Designing a nanobody against xanthine dehydrogenase

Target, xanthine dehydrogenase from Verrucomicrobiota (possibly one domain): MASDFISDFQEARASGQPYVVVTVVQTQGSVPRHPGAKMIVFRDGSISGTVGGGKFESLVIGEAKERLKDGQNLLKKYPLREGETESFGAICGGEVTLWFEPHKRAPVLLLVGAGHCAQAIAQLAAVCGFHVTVVDDRKEWTEACPGVHRRVTEQSPQTVIRSQHWSGEDAIVLVSRNFMIDRDALEEAIKIRDVGYLGMIGSRKKVLQVYDELKVQGVRKEQLDRVYAPIGLDIGSDTPAEIAVSVMAEILQVLRKAKGAHLKISS

Starting nanobody, numbered sequentially along the chain: QVQLQESGGGLVQPGGSLRLSCAASGSIFSFYAVGWYRQPPGKQREWVATIFTDGDTMYADSVKGRFAISRDNAKNTVYLQMNDLKPEDTAVYYCNAFSVRRESWGQGTQVTVSS

This is the structural model for those sequences.
């Protein structure tokens, strides 16, 4: 089935994968594609669309991968030689100018739980630019979450946690109605090395109980040391909205590697 | 958005086998985990099996040892091999492609296990 660029671009954005859009912006002579042709290149080298095939396209894929590493746009001219493309006849002298535009993905915040604290956190996280996904088997509660981009009711938290590669820009927040749900989710989440933030709600007593239970199951202290629990900065928060401020401030502080000190100055 | 089409359902006798297919459209199917779910008559939809992007699998207890999920990313297809089928396996079977960000469901294929 043929697809157009708009459909492919929408799928790339939704995938949560980094990608590069490569556009033919100018041509001279005999070339495999006209200006406006586009290709999307993913980190693993897979593509959507084409700029001409063959060896030329392989060079372009390689260049796009470098643009994913440095995040920089690039305008580059390619002289075309005989045999470099499969869709281009062996005509000397063609030239193609390409524009490479890397696209970052929005960071993900996964909420395990859809209670009042989770709802407040979801709203603030969305304002802060996170793609917010909430997991709770109670459909009505997930539907009550404002600002949420994805609501999951039919998959376990563990399944959702395993469903993607995490990055240092992403956050996992365990705030479910039941500490056993959070414990089971935490057991899966601590296996992830690359997630930027992992936090769990609970009183000091409940957090220690969860840790003790996981240690009995073989989880090492070093795996738990990265967990922010009880979640949030100590700002005297009380209400769900204030707790959400405390949580989001901690997430941003951790992801940005910030000190969290007062900015006030002495007079 | 990924569009999914199930096939391979039908009527089978107890103890028999069926292989379901979930064919996907879209260039990025390999970035999604895929689950099979089923909805027995008059009941809520329930999870059956999942295959993740790295090839790892998980199964519901009720199907372990009888069902096998696999994927062929080159063909944008996920399979569910169902062996030793029982009348309680009768359901509409749905595939679900998902990531933490989004999901897509197929329209379902009927499996009926009856003598």
């Amino acid at each position: 089935m043929a697809s157009d660029f708009i459909s492919d671009f929408q799928e790339a954005r939704a995938s949560g994968q980094p990608y590069v859009v490569v556009t033919v912006v100018q041509t001279q002579g005999s070339v495999p594609r006209h200006p406006g042709a586009k290709m999307i290149v993913f980190r693993d080298g897979s593509i959507s669309g084409t700029v001409g095939g063959g060896k030329f396209e392989s060079l372009v894929i390689g260049e796009a991968k470098e643009r994913l590493k440095d995040g920089q746009n690039l305008l580059k001219k390619y002289p075309l030689r005989e045999g470099e493309t499969e869709s281009f006849g062996a005509i000397c002298g063609g030239e193609v100018t390409l524009w490479f535009e890397p696209h970052k993905r929005a960071p993900v915040l996964l909420l395990v739980g859809a209670g009042h604290c989770a709802q407040a956190i979801a709203q603030l996280a969305a304002v802060c630019g996170f793609h917010v996904t909430v997991v709770d088997d109670r459909k009505e509660w997930t539907e009550a979450c404002p600002g949420v981009h994805r609501r999951v009711t039919e998959q376990s938290p563990q399944t959702v946690i395993r469903s993607q590669h995490w990055s240092g820009e992403d956050a996992i927040v365990l705030v479910s109605r039941n500490f056993m749900i959070d414990r089971d989710a935490l057991e899966e989440a601590i296996k992830i090395r690359d997630v930027g933030y992992l936090g769990m709600i609970g009183s000091r007593k409940k957090v220690l109980q969860v840790y003790d239970e996981l240690k009995v199951q073989g989880v090492r202290k070093e795996q738990l040391d990265r967990v922010y629990a009880p979640i949030g900065l100590d700002i005297g928060s009380d209400t769900p909205a204030e707790i959400a401020v405390s949580v989001m401030a901690e997430i941003l502080q951790v992801l940005r590697k910030a000190k969290g000190a007062h900015l006030k100055i002495s007079s | 958005q990924v569009q999914l089409q199930e096939s391979g359902g039908g009527l089978v006798q107890p103890g028999g086998s069926l292989r379901l297919s979930c064919a996907a459209s879209g260039s990025i199917f390999s970035f999604y985990a895929v689950g099979w779910y089923r909805q027995p008559p008059g009941k809520q939809r329930e999870w059956v099996a999942t295959i993740f992007t790295d090839g790892d699998t998980m199964y519901a207890d009720s199907v372990k040892g009888r069902f096998a999920i696999s994927r062929d990313n080159a063909k944008n297809t996920v399979y569910l091999q169902m062996n030793d089928l029982k009348p309680e396996d009768t359901a509409v079977y749905y595939c679900n492609a998902f990531s933490v960000r989004r999901e897509s469901w197929g329209q379902g294929t009927q499996v009926t296990v009856s003598s």

All structures and binding outcomes here are predictions from modeled complexes, not measurements.

1. Problem: How does the R101K variant fare against the starting design, our first incumbent? Solution: It is predicted to fare worse. In the binder's CDR3, Arg101 rests against target Gly16, Val108 and His131 and hydrogen-bonds to the Ala106 backbone, despite the like charge of target Arg105 nearby. Lysine stays positive but only grazes the surface, so lost packing probably explains the decline.

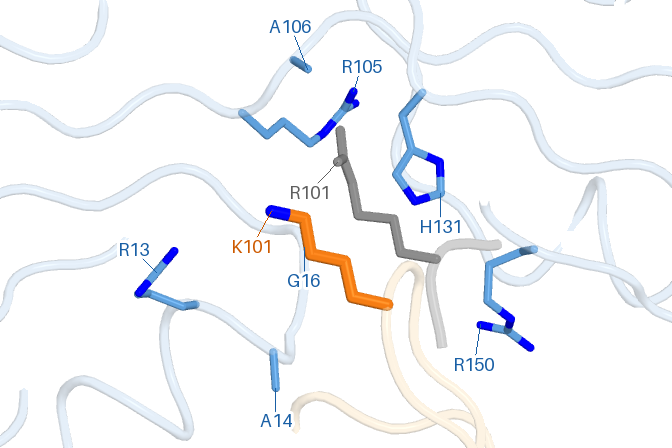
R101K near target Gly16, Arg105, Ala106 and His131, with the old side chain gray, the new one orange and target residues blue. Each close-up shows one of several predicted models, with close polar atoms joined by dashes; some don't hold up in repeat predictions, and the text doesn't count them.

2. Problem: If F52I/R101T is made, is the binder stronger or weaker? Solution: Far weaker, by prediction. In the incumbent, CDR2's Phe52 lies against target Thr159 and Arg162, while binder Arg101 covers the patch around target Val108. The variant has no reliable modeled placement, so contacts cannot tell us which swap is responsible.

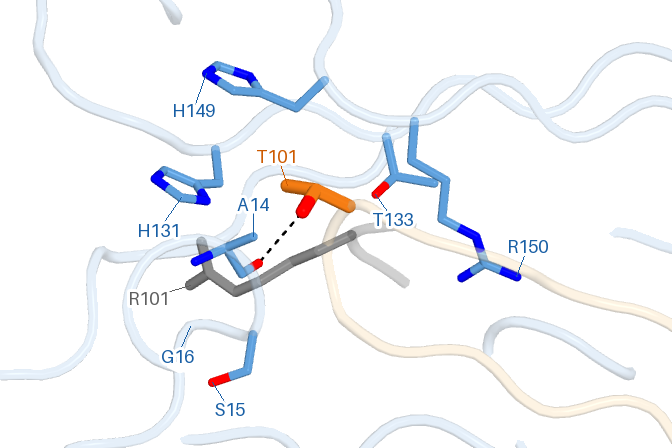
R101T with target Gly16, His131, Thr133 and Arg150.

3. Problem: Is R102Y a stronger or weaker candidate? Solution: Stronger, the prediction suggests. In CDR3, Arg102 leans on target Ala14, whereas tyrosine only brushes Ala14 and Arg150. Elsewhere, binder Tyr32 gains contact with target Ser15, and binder Val100 loses target Leu110. These mixed changes do not clearly explain the gain. R102Y joins the incumbent.

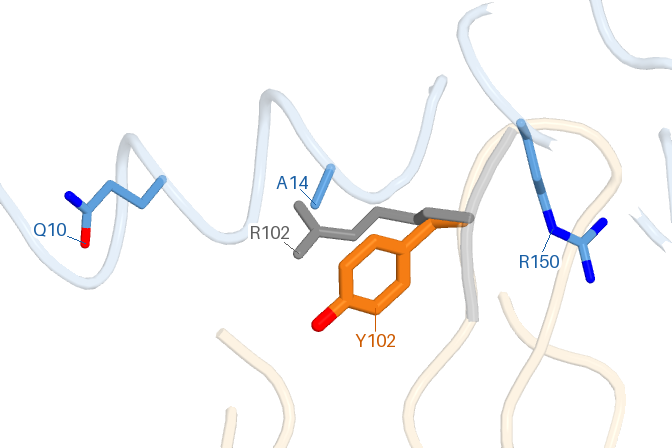
R102Y with target Gln10, Ala14 and Arg150.

4. Problem: How does S99N/E103G, in CDR3, compare with the incumbent? Solution: It is predicted to fare better. Asn99 keeps a backbone hydrogen bond to target Arg150 and adds a bond to the target's Ser15 backbone. Gly103 gives up glutamate's salt bridge with Arg150, while framework Tyr37 gains a hydrogen bond to target Gln155. The new bonds may outweigh the lost charge pair, but neither swap can be credited alone. Both carry forward.

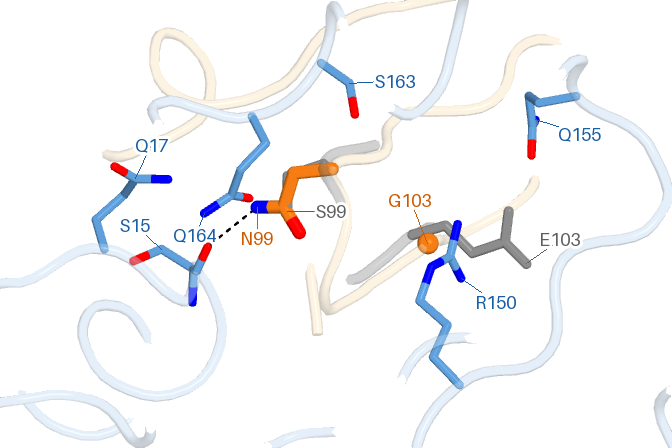
S99N/E103G with target Ser15, Arg150 and Gln155.

5. Problem: Would you call the binder stronger or weaker after S27W? Solution: Neither; predicted binding is comparable. In CDR1, Ser27 hydrogen-bonds to target Ser48. Tryptophan instead spreads across target Asp8, Glu11, Ile40, Phe42, Ile47 and Ser48. A wider footprint need not be an improvement, and the incumbent stays.

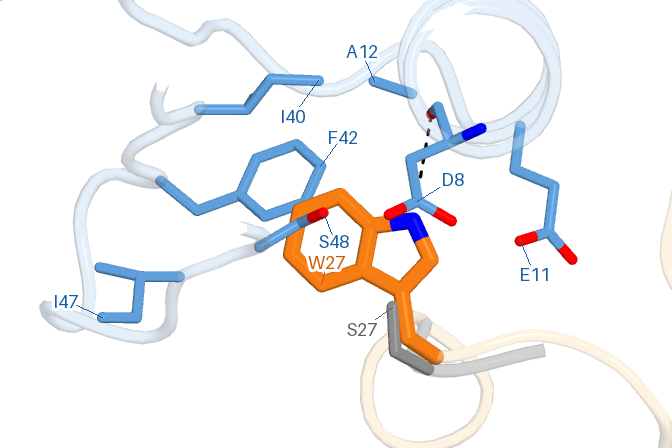
S27W with target Asp8, Glu11, Ile40, Phe42, Ile47 and Ser48.

6. Problem: Does I28L/N99F make a stronger or weaker candidate? Solution: A much weaker one, as computed. The incumbent's Ile28, in CDR1, touches target Glu11 and Phe42, and its Asn99 bonds to target Ser15 and Arg150. Phenylalanine is bulkier than asparagine and lacks its polar amide, but with no dependable pose the cause remains uncertain. Neither swap is kept.

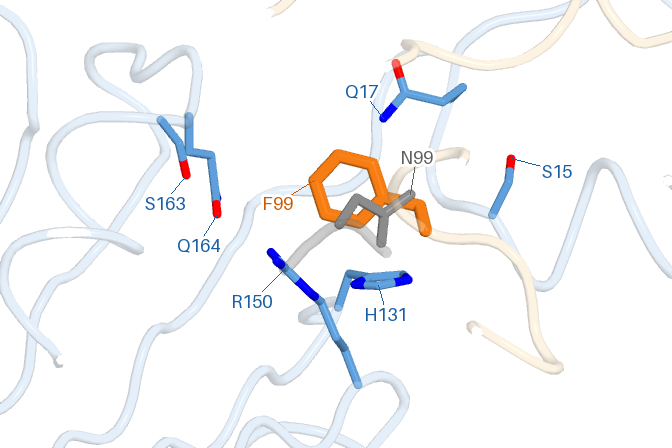
N99F with target Ser15, Gln17 and Arg150.

7. Problem: How does F52Y fare against the incumbent? Solution: Worse, in the prediction. Tyrosine preserves this CDR2 ring's contacts with target Thr159 and Arg162 and adds a hydrogen bond to Thr159. However, binder Ser27 loses target Ser48, and binder Ile28 loses target Phe42. Accommodating the hydroxyl may shift the binder at CDR1's expense. Phe52 stays.

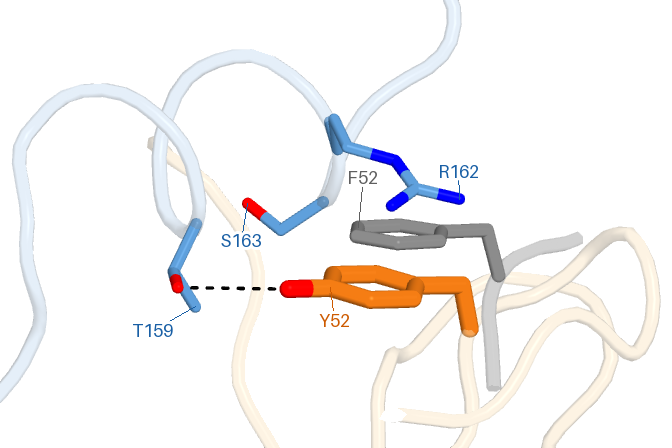
F52Y with target Thr159, Arg162 and Ser163.

8. Problem: If I28L/D54N is made, is binding stronger or weaker? Solution: Neither; it is expected to be about the same. Leu28 retains target Glu11 and Phe42 and adds Ala12, while CDR2's Asn54 loses aspartate's salt bridge to target Arg162. The effects may be small or may cancel. Leucine's tolerance here points toward N99F as the trouble in variant 6, without proving it. The incumbent stands.

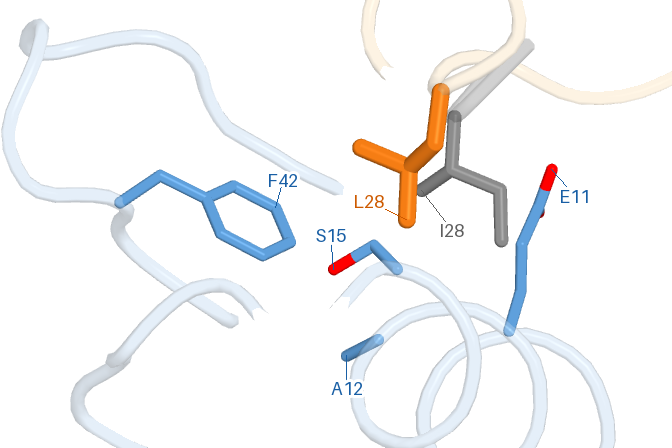
I28L with target Glu11, Ala12, Ser15 and Phe42.

9. Problem: Is M58S a stronger or weaker candidate? Solution: It seems equivalent in the model. Met58, in CDR2, only skims target Arg162, and serine makes no lasting contact. There is probably little to lose at this peripheral position. The incumbent is unchanged.

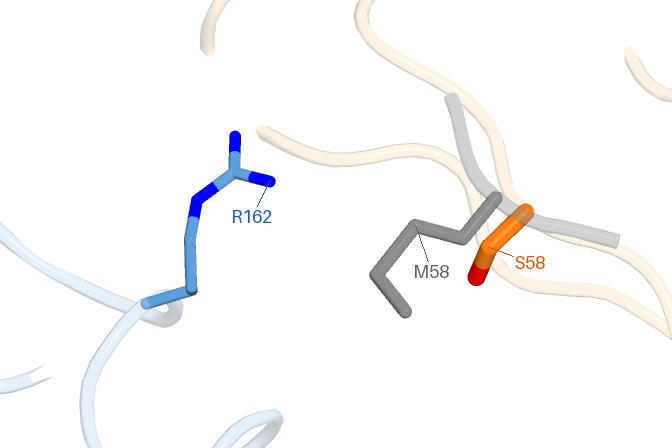
M58S with target Arg162.

10. Problem: How does the F31L variant fare? Solution: Far worse than the incumbent, by prediction. CDR1's Phe31 sits against target Gln17, Phe42 and Asp44. Leucine keeps Phe42 but trades the others for Glu11, Ala12 and Ser15, and binder Arg101 stops packing against target Arg105. The flat aromatic ring may seat the loop in a way a branched chain cannot. Phe31 stays.

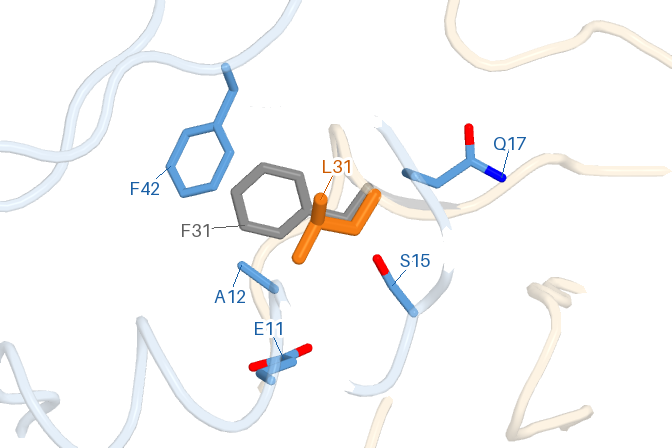
F31L, with the old binder laid onto the new pose, near target Glu11, Ala12, Ser15, Gln17 and Phe42.

11. Problem: Would F31Y/Y102K give a stronger or weaker binder? Solution: Weaker, as modeled. Tyr31 holds target Gln17 and Phe42 but exchanges Asp44 for Ser15. Lys102 keeps contact with target Ala14 and adds a backbone hydrogen bond to Arg150. As in variant 7, CDR1 loses the bond from Ser27 to target Ser48 and the contact from Ile28 to target Phe42. That may be the cost, though neither swap is isolated. Both are dropped.

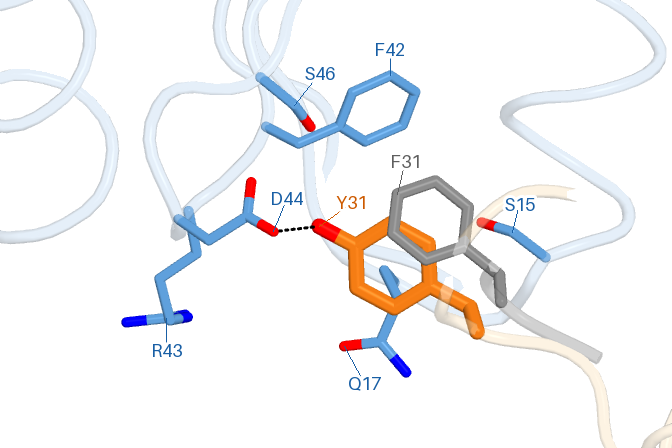
F31Y with target Ser15, Gln17, Phe42 and Asp44.

12. Problem: Does R101I make a stronger or weaker candidate? Solution: Stronger, according to the prediction. Isoleucine keeps arginine's packing against target Gly16, Val108 and His131. It forfeits the hydrogen bond to target Ala106 but removes a positive charge beside target Arg105. Read alongside R101K, this suggests that the site prefers nonpolar packing without charge repulsion. R101I joins the incumbent.

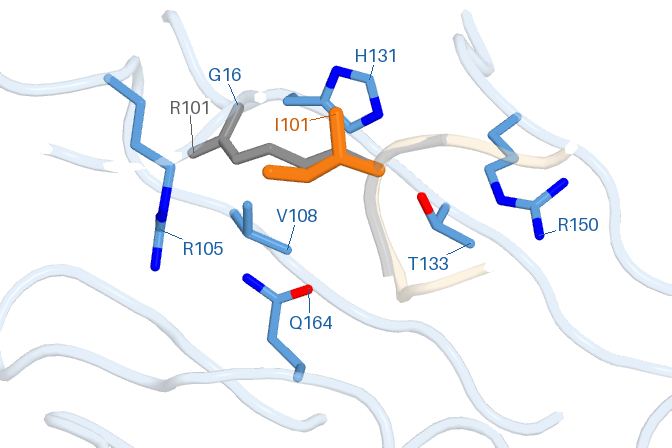
R101I with target Gly16, Arg105, Val108 and His131.

13. Problem: How does G103P compare with the incumbent? Solution: It is predicted to fare much worse. Proline presses against target Arg150, which glycine hardly reaches. Yet binder Tyr102 loses its backbone hydrogen bond to Arg150, binder Tyr37 its bond to the target's Glu154 backbone, and binder Val100 its contact with target Leu110. Proline's rigid ring probably distorts CDR3. Gly103 stays.

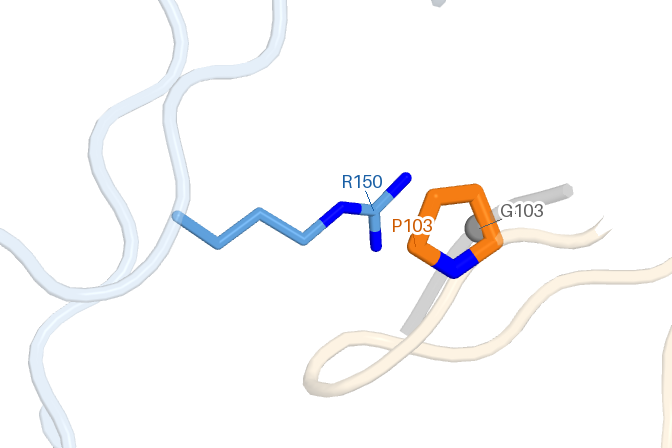
G103P with target Arg150.

14. Problem: If N99P/Y102F is made, is the binder stronger or weaker? Solution: Far weaker, as computed. Both CDR3 residues form backbone hydrogen bonds with target Arg150 in the incumbent, and the variant cannot be placed with confidence. Proline restricts the backbone and lacks an amide hydrogen, making it a plausible but unproven cause. Neither swap is kept.

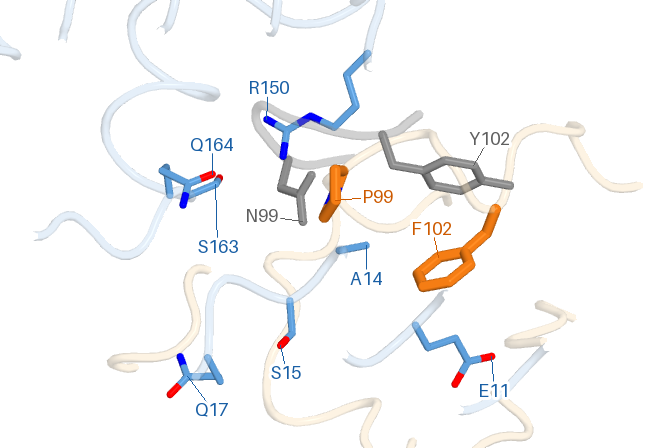
N99P/Y102F with target Ala14, Ser15, Gln17 and Arg150.

The best design carries S99N/R101I/R102Y/E103G. It is predicted to bind far better than the start, with a confidently modeled interface.

Final sequence: QVQLQESGGGLVQPGGSLRLSCAASGSIFSFYAVGWYRQPPGKQREWVATIFTDGDTMYADSVKGRFAISRDNAKNTVYLQMNDLKPEDTAVYYCNAFNVIYGSWGQGTQVTVSS

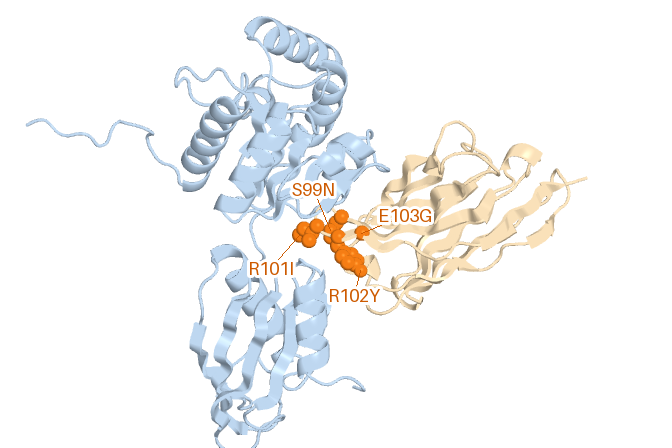
The final complex, with the target pale blue, the binder pale orange and side chains that differ from the start as orange spheres.

The predictions favor a CDR3 with a nonpolar center. Binder Val100 nestles among target Val108, Leu110, Thr133, Val160, Gln164 and Trp166, while binder Ile101 covers target Gly16, Val108 and His131. On either side, the binder's Asn99 and Tyr102 hold target Arg150 through backbone hydrogen bonds, followed by a flexible Gly103.

They also favor phenylalanine at binder position 31, against target Gln17 and Phe42, and at 52, against target Thr159 and Arg162. Other modeled supports are untested by swaps: binder Tyr37, Arg45 and Asn96 make polar contacts around target Glu154 and Gln155, binder Asp56 pairs with target Arg162, and binder Phe98 lies over target Gln155, Thr159 and Ser163.

The predictions argue against positive charge at binder position 101, leucine at 31, tyrosine at 52 and proline at 103, and less certainly against phenylalanine or proline at 99. An added contact appears to be worth little if it unsettles those already in place.